The target is a RidA family protein.

Target sequence: MTKTVIHTDNAPAAIGTYSQAIKAGNTVYVSGQIPLDPKTMELVEGFEEQTVQVFENLKAVIEASGGYLHDVAKLNIFLTDLSHFAKVNEIMGRYFTQPYPARAAIGVAALPKGAQVEMDAIVVLE

Starting antibody Fv, numbered sequentially along each chain: VH: QVQLVQSGAEVKKPGASVKVSCKASGYTSIFDLSHWVRQAPGQGLEWMGRIILDSSSNKYAPRLQDRVTMTRDTSTSTVYMELSSLRSEDTAVYYCARRFFLNNKWEWVWGQGTTVTVSS VL: DVVMTQSPLSLPVTLGQPASISCKSSQSLVDKRGRIYLNWFQQRPGQSPRRLIYKASKRASGVPDRFSGSGSGTDFTLKISRVEAEDVGVYYCMQAFTIPLTFGQGTRLEIK

Structure prediction before any mutation:
Amino acid sequence: MTKTVIHTDNAPAAIGTYSQAIKAGNTVYVSGQIPLDPKTMELVEGFEEQTVQVFENLKAVIEASGGYLHDVAKLNIFLTDLSHFAKVNEIMGRYFTQPYPARAAIGVAALPKGAQVEMDAIVVLE
Amino acid sequence: QVQLVQSGAEVKKPGASVKVSCKASGYTSIFDLSHWVRQAPGQGLEWMGRIILDSSSNKYAPRLQDRVTMTRDTSTSTVYMELSSLRSEDTAVYYCARRFFLNNKWEWVWGQGTTVTVSS
Amino acid sequence: DVVMTQSPLSLPVTLGQPASISCKSSQSLVDKRGRIYLNWFQQRPGQSPRRLIYKASKRASGVPDRFSGSGSGTDFTLKISRVEAEDVGVYYCMQAFTIPLTFGQGTRLEIK
């Protein structure tokens, strides 16, 4: 099975030993997205704005793979503070419609660069 | 307190190269994006480029891209800017500017500047 | 390249009086989500630059509230409500919307 590297300038550049996503067959494995503004590579300020930016970053990578957000099969959500989960759920409703992806949301001790939220995704293309 | 310390002043002849260093000290670095900006005597600021830690996606100003190289030594928290084929118009103060996360905000911190003089 | 044009280039001001600096860009600095990629920097005599304003209107940490920024699209303004002696220096706008990042020519603020 051939692996294809996915790249877009509309999401934060890879800054380490990873790709933005890998496509293998009809499945896309999207790297964890933190709320960096892709133009400046700065973390956005504020938890709600960070959550929006993470969804925008996911959307950009997924679209570069030839998919859409409705093609997400599994979404993993990492929060430094689980008390924000209700807000994440509200914002997710702006990006997804039924049927919703499978999902996990967990609390973590820290995220890269002081981010408050990170998400990764598995996408299944038609 | 985060400090950026640049290498000392340099005098070069036309056609030579110069390599300026910029080391972060007094802080465990969580930043991975560094800019270089120069200022000719009595003139304004000119952006030269940026380097992203552990990335081949460095970006350079198009006017300089065939003469400038930016590199990083992660073991010493040091970034470098090298400018080749120097001309008299390259005489300037060269600043590094790096990003730090302080008080839940990303801040710009600037080095002290490095004077490079190109004279025949 | 995005051209950044400042006016005035020289700004003598009486202590305690307001000052205003204009910056115009050759293209919009606003993205599809309404973010504005305009910064203001201050360079005091003999010092490195420092950021005053980001996102056109937000003050960086430690910047006094007498500094304010406004504008959107292509037209931006930096205001100092009451000029103090420590405000002497050169002020630059900079766009971060597209590579290469570009600065205005600078505005030299002096006490007359």

All structures and binding effects described here are computed predictions, not experimental measurements.

## Step 1

How does the starting design respond to heavy-chain Leu33Asn and Arg50Trp with light-chain Phe97Glu?

Result: Computed binding goes down sharply, and the starting design remains the current lead. Leu33 (CDR-H1) rests against target Met41, Arg50 (CDR-H2) grazes target Lys39 and Met41, and Phe97 (CDR-L3) holds Lys39 through packing and a backbone hydrogen bond. The variant cannot be placed reliably, so lost hydrophobic packing is only a possible cause.

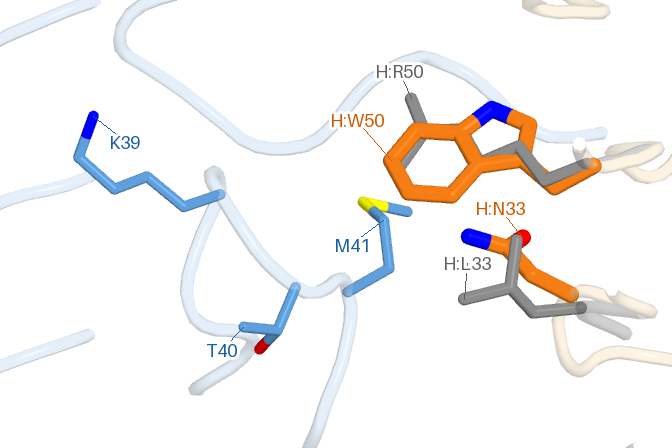
Heavy-chain Leu33Asn and Arg50Trp are overlaid on the earlier pose near target Lys39, Thr40 and Met41, with old side chains gray, new ones orange and target residues blue. Here and below, any dashes link polar atoms that lie close in one sampled model; the text counts only contacts that most of the models share.

## Step 2

What follows from heavy-chain Leu53Tyr and Ser55Asn with light-chain Arg35Met?

Result: Predicted affinity falls steeply, and the lead stands. Arg35 (CDR-L1) forms a salt bridge with target Asp37 and a hydrogen bond with target Gln53, whereas the two CDR-H2 residues contribute little contact. Uncharged methionine cannot keep that bridge, a plausible explanation, though no dependable complex emerges.

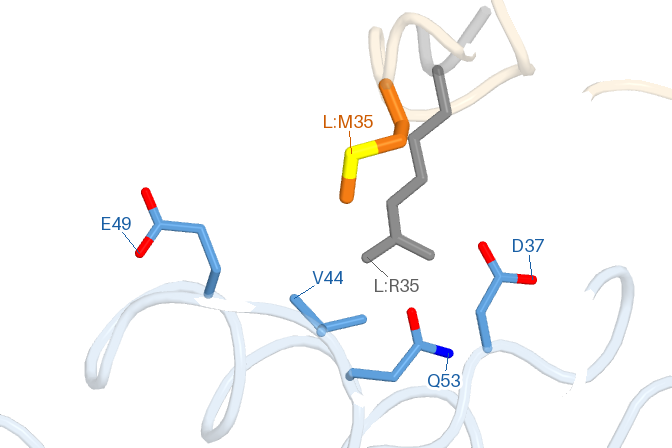
Light-chain Arg35Met is shown with target Asp37, Val44, Glu49 and Gln53.

## Step 3

How does heavy-chain Ile30Trp fare alongside light-chain Tyr37Ser?

Result: By the model, the variant is far less likely to bind, and it is dropped. Ile30 (CDR-H1) has no lasting contact, but Tyr37 (CDR-L1) hydrogen-bonds to target Asp37 and lies against target Asp37, Lys39 and Thr40. Serine is probably too short to do this, although the new geometry is uncertain.

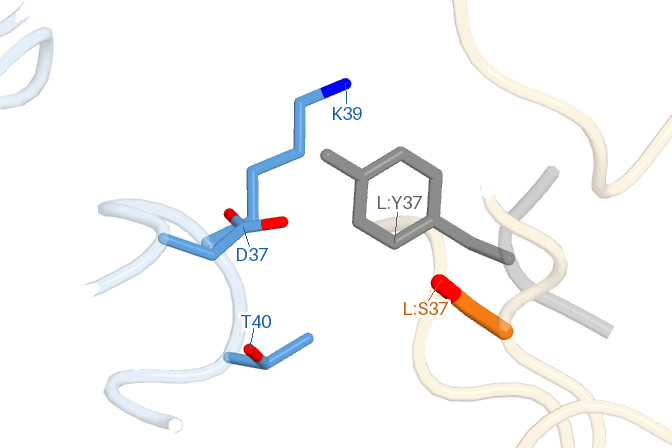
Light-chain Tyr37Ser appears beside target Asp37, Lys39 and Thr40.

## Step 4

What do heavy-chain Asp32Ser, Leu33Asp and Asp54Ser do together?

Result: They underperform in silico and are not kept. CDR-H1 loses both the Asp32 salt bridge to target Lys113 and the Leu33 contact with target Met41, while light-chain Tyr54 stops packing against target Glu45. The gains apparently cannot compensate: Ser54 (CDR-H2) meets target Ile15 and hydrogen-bonds to its backbone, and heavy-chain Phe31 reaches Lys113.

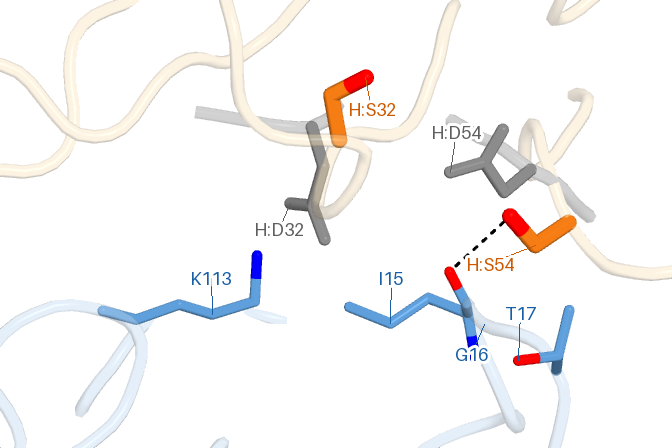
Heavy-chain Asp54Ser and Asp32Ser are shown with target Ile15, Gly16, Thr17 and Lys113.

## Step 5

What is the effect of heavy-chain Ile52Phe plus light-chain Lys58Tyr?

Result: The pair is predicted to be very harmful and is discarded. Ile52 (CDR-H2) sits against target Ile15, while Lys58 (CDR-L2) only brushes target Glu45. Phenylalanine may crowd the Ile15 contact, but the variant has no trustworthy placement, and neither substitution is tested alone.

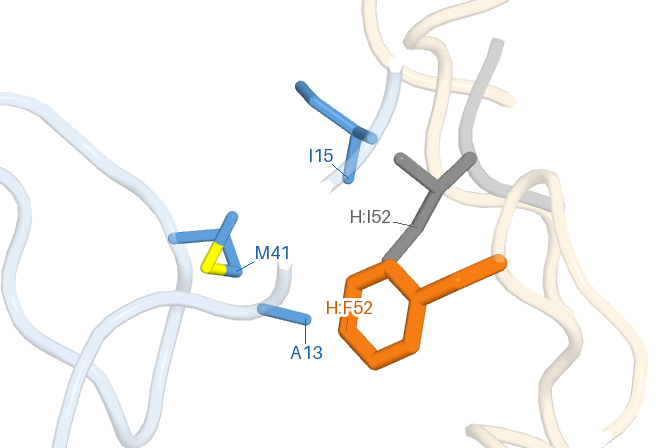
Heavy-chain Ile52Phe is drawn with target Ala13, Ile15 and Met41.

## Step 6

How do light-chain Arg35Lys and Tyr37His compare with the current lead?

Result: They underperform badly in silico, so the lead stays. Both original residues bond to target Asp37. Lysine keeps the charge and histidine keeps a ring, yet no convincing complex forms, which suggests that reach and hydrogen-bond geometry matter here.

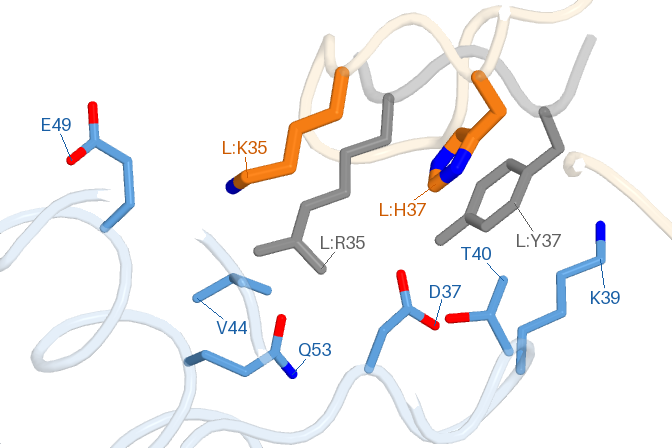
Light-chain Arg35Lys and Tyr37His appear with target Asp37, Lys39, Thr40 and Gln53.

## Step 7

What happens with heavy-chain Arg99Leu and Phe101Tyr, both in CDR-H3?

Result: Predicted affinity rises, and this variant becomes the current lead. Leu99 gives up arginine's salt bridge to target Glu42 but still lies against that residue. Tyr101 settles onto target Lys113 and Gly114, which phenylalanine only skimmed. Heavy-chain Ile52, Leu53 and Trp106 also gain packing with target Ala13, Gly16 and Leu36, respectively. A closer overall fit may outweigh the lost bridge.

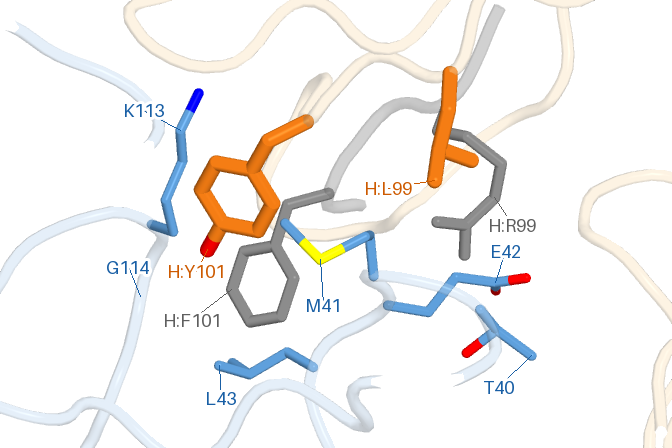
Heavy-chain Arg99Leu and Phe101Tyr are shown with target Glu42, Leu43, Lys113 and Gly114.

## Step 8

How does the lead respond to heavy-chain Phe31Trp with light-chain Arg35Leu and Tyr37Glu?

Result: Computed binding goes far down, and none is retained. Phe31 (CDR-H1) normally leans on target Ile15. The light-chain substitutions remove two partners of target Asp37 and put a negative charge nearby. Repulsion is plausible, but the model cannot position this variant with confidence.

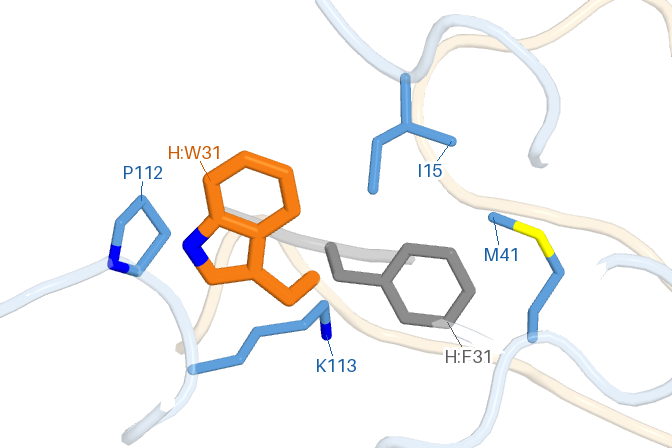
Heavy-chain Phe31Trp is drawn with target Ile15, Met41, Pro112 and Lys113.

## Step 9

What comes of heavy-chain Ser29Asp, Phe31Ile and Ser57Arg?

Result: Predicted affinity holds about level, and the lead is unchanged. CDR-H1 loses the Ser29 hydrogen bond to target Lys113 and the Phe31 contact with target Ile15. Arg57 (CDR-H2) packs and hydrogen-bonds with target His7, which the shorter serine scarcely reached, perhaps offsetting those losses.

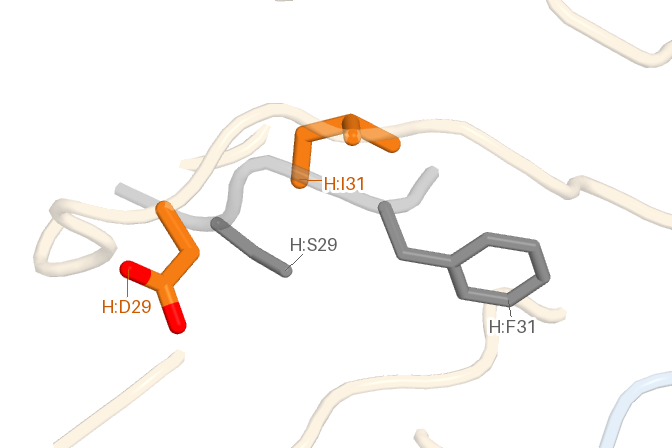
Heavy-chain Phe31Ile and Ser29Asp are shown with the old binder overlaid on the new pose and no target residue close enough to draw.

## Step 10

How does heavy-chain Leu102Tyr fare with light-chain Lys58Arg and Ala96Val?

Result: The variant outperforms the current lead in silico and replaces it. Arg58 forms a salt bridge with target Glu45, which lysine only brushed. Position 102 (CDR-H3) still lacks a stable contact, position 96 (CDR-L3) still just grazes target Lys39 and Thr40, and heavy-chain Leu53 loses packing against target Ile15. The bridge is the most visible explanation, but it is not isolated.

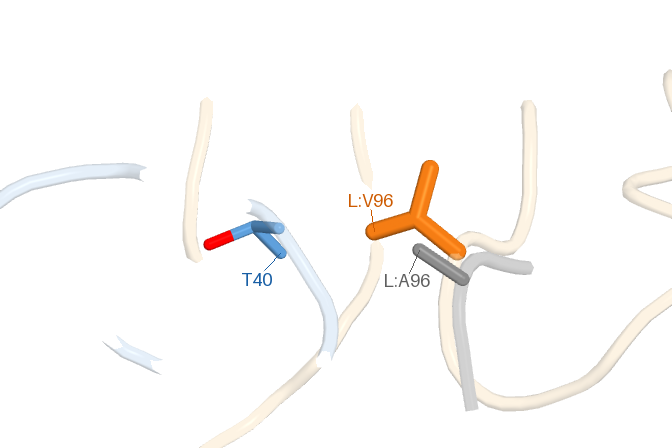
Light-chain Ala96Val appears beside target Thr40.

## Step 11

What is the effect of heavy-chain Ile30Asp and Asp54Gln?

Result: They are predicted to be harmless, without displacing the lead. Asp30 gains a faint contact with target Lys113, and position 54 shifts its slight contact from target Ala14 to Ile15 and Gly16. Heavy-chain Phe31 and light-chain Val96 gain packing against target Lys113 and Thr40, respectively, while heavy-chain Ile52 loses it at target Ala13. These changes seem to cancel.

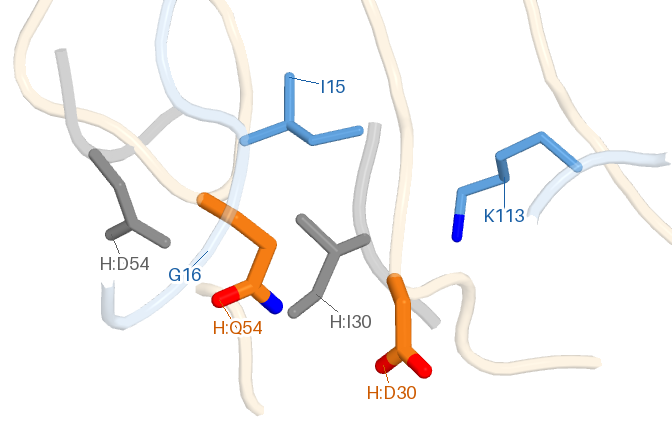
Heavy-chain Asp54Gln and Ile30Asp are shown near target Ile15, Gly16 and Lys113, with the old binder overlaid on the new pose.

## Step 12

What follows from heavy-chain Leu33Asn and Trp108Tyr with light-chain Tyr37Ser?

Result: This design is much less likely to bind, by the model, and is set aside. Trp108 (CDR-H3) has only marginal contact with target Glu42. With no reliable structure, the likelier causes are the loss of Leu33 against target Met41 and of Tyr37 against target Asp37, Lys39 and Thr40.

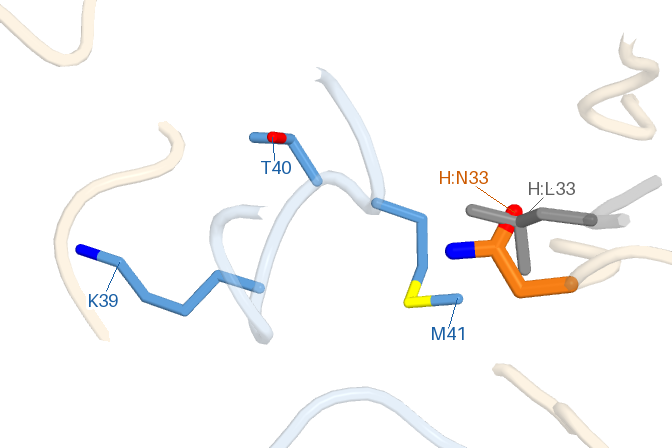
Heavy-chain Leu33Asn is drawn with target Lys39, Thr40 and Met41.

## Step 13

What happens when heavy-chain Trp108Leu joins light-chain Tyr54Val and Arg58Leu?

Result: Computed binding hardly moves, and the lead stays. Framework position 54 loses its hydrogen bond and packing with target Glu45, position 58 loses its salt bridge there, and position 108 loses its light touch on target Glu42. The contacts do not explain this tolerance, which casts doubt on the bridge as the source of step 10's gain.

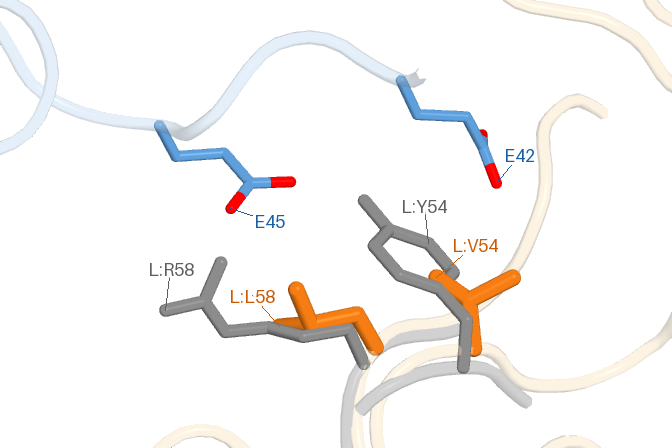
Light-chain Tyr54Val and Arg58Leu appear with target Glu42 and Glu45.

## Step 14

How do heavy-chain Leu53Asp and Ser55Gly fare with light-chain Lys55Asn?

Result: They roughly match the current lead in silico and are not adopted. Position 53 keeps a slight contact with target Ala14 but loses one with target Ile15, and heavy-chain position 55 remains unengaged. Light-chain position 55 (CDR-L2) stops grazing target Glu45, while light-chain Arg58 adds packing there. The substituted sites appear peripheral.

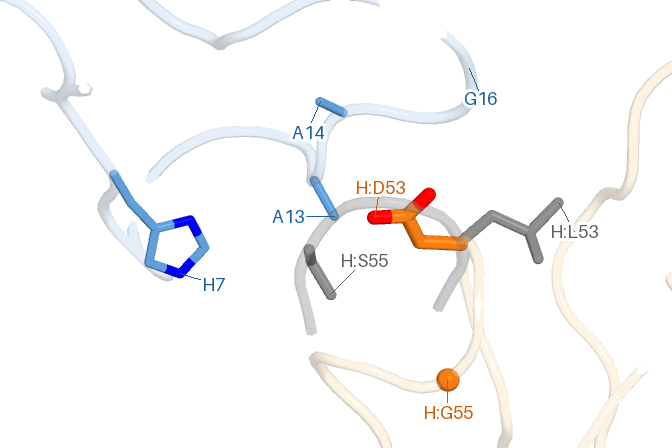
Heavy-chain Leu53Asp and Ser55Gly are shown with target His7, Ala13, Ala14 and Gly16.

## What the predictions favor

The best design comes from step 10, carrying heavy-chain Arg99Leu, Phe101Tyr and Leu102Tyr with light-chain Lys58Arg and Ala96Val. It far outperforms the start in silico, and its interface is predicted with moderate confidence.

Final sequence: VH: QVQLVQSGAEVKKPGASVKVSCKASGYTSIFDLSHWVRQAPGQGLEWMGRIILDSSSNKYAPRLQDRVTMTRDTSTSTVYMELSSLRSEDTAVYYCARLFYYNNKWEWVWGQGTTVTVSS VL: DVVMTQSPLSLPVTLGQPASISCKSSQSLVDKRGRIYLNWFQQRPGQSPRRLIYKASRRASGVPDRFSGSGSGTDFTLKISRVEAEDVGVYYCMQVFTIPLTFGQGTRLEIK

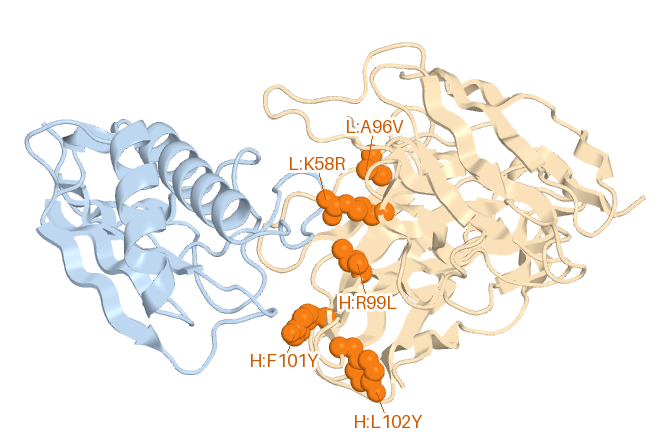
The final complex shows the target in pale blue, the binder in pale orange and the side chains that differ from the start as orange spheres.

The predictions favor a precise fit around the target loop from Asp37 to Glu42. In the light chain, this means long, cationic Arg35 and hydrogen-bonding Tyr37 at target Asp37, aromatic Phe97 at target Lys39, and Arg51 bridging to target Glu42. Light-chain Arg33 adds a salt bridge to target Glu56.

In the heavy chain, they favor hydrophobic Leu33 at target Met41, aliphatic Ile52 near target Ala13, and acidic Asp32 with aromatic Trp106 around target Lys113. Leu99 and Tyr101 are favored as a pair.

Contacts with target Glu45 and heavy-chain positions 53 to 55 look more forgiving. Above all, the predictions argue against replacing light-chain Arg35 or Tyr37, even conservatively, or making heavy-chain Leu33 polar. Computed binding goes down in every such variant, although each also carries other substitutions.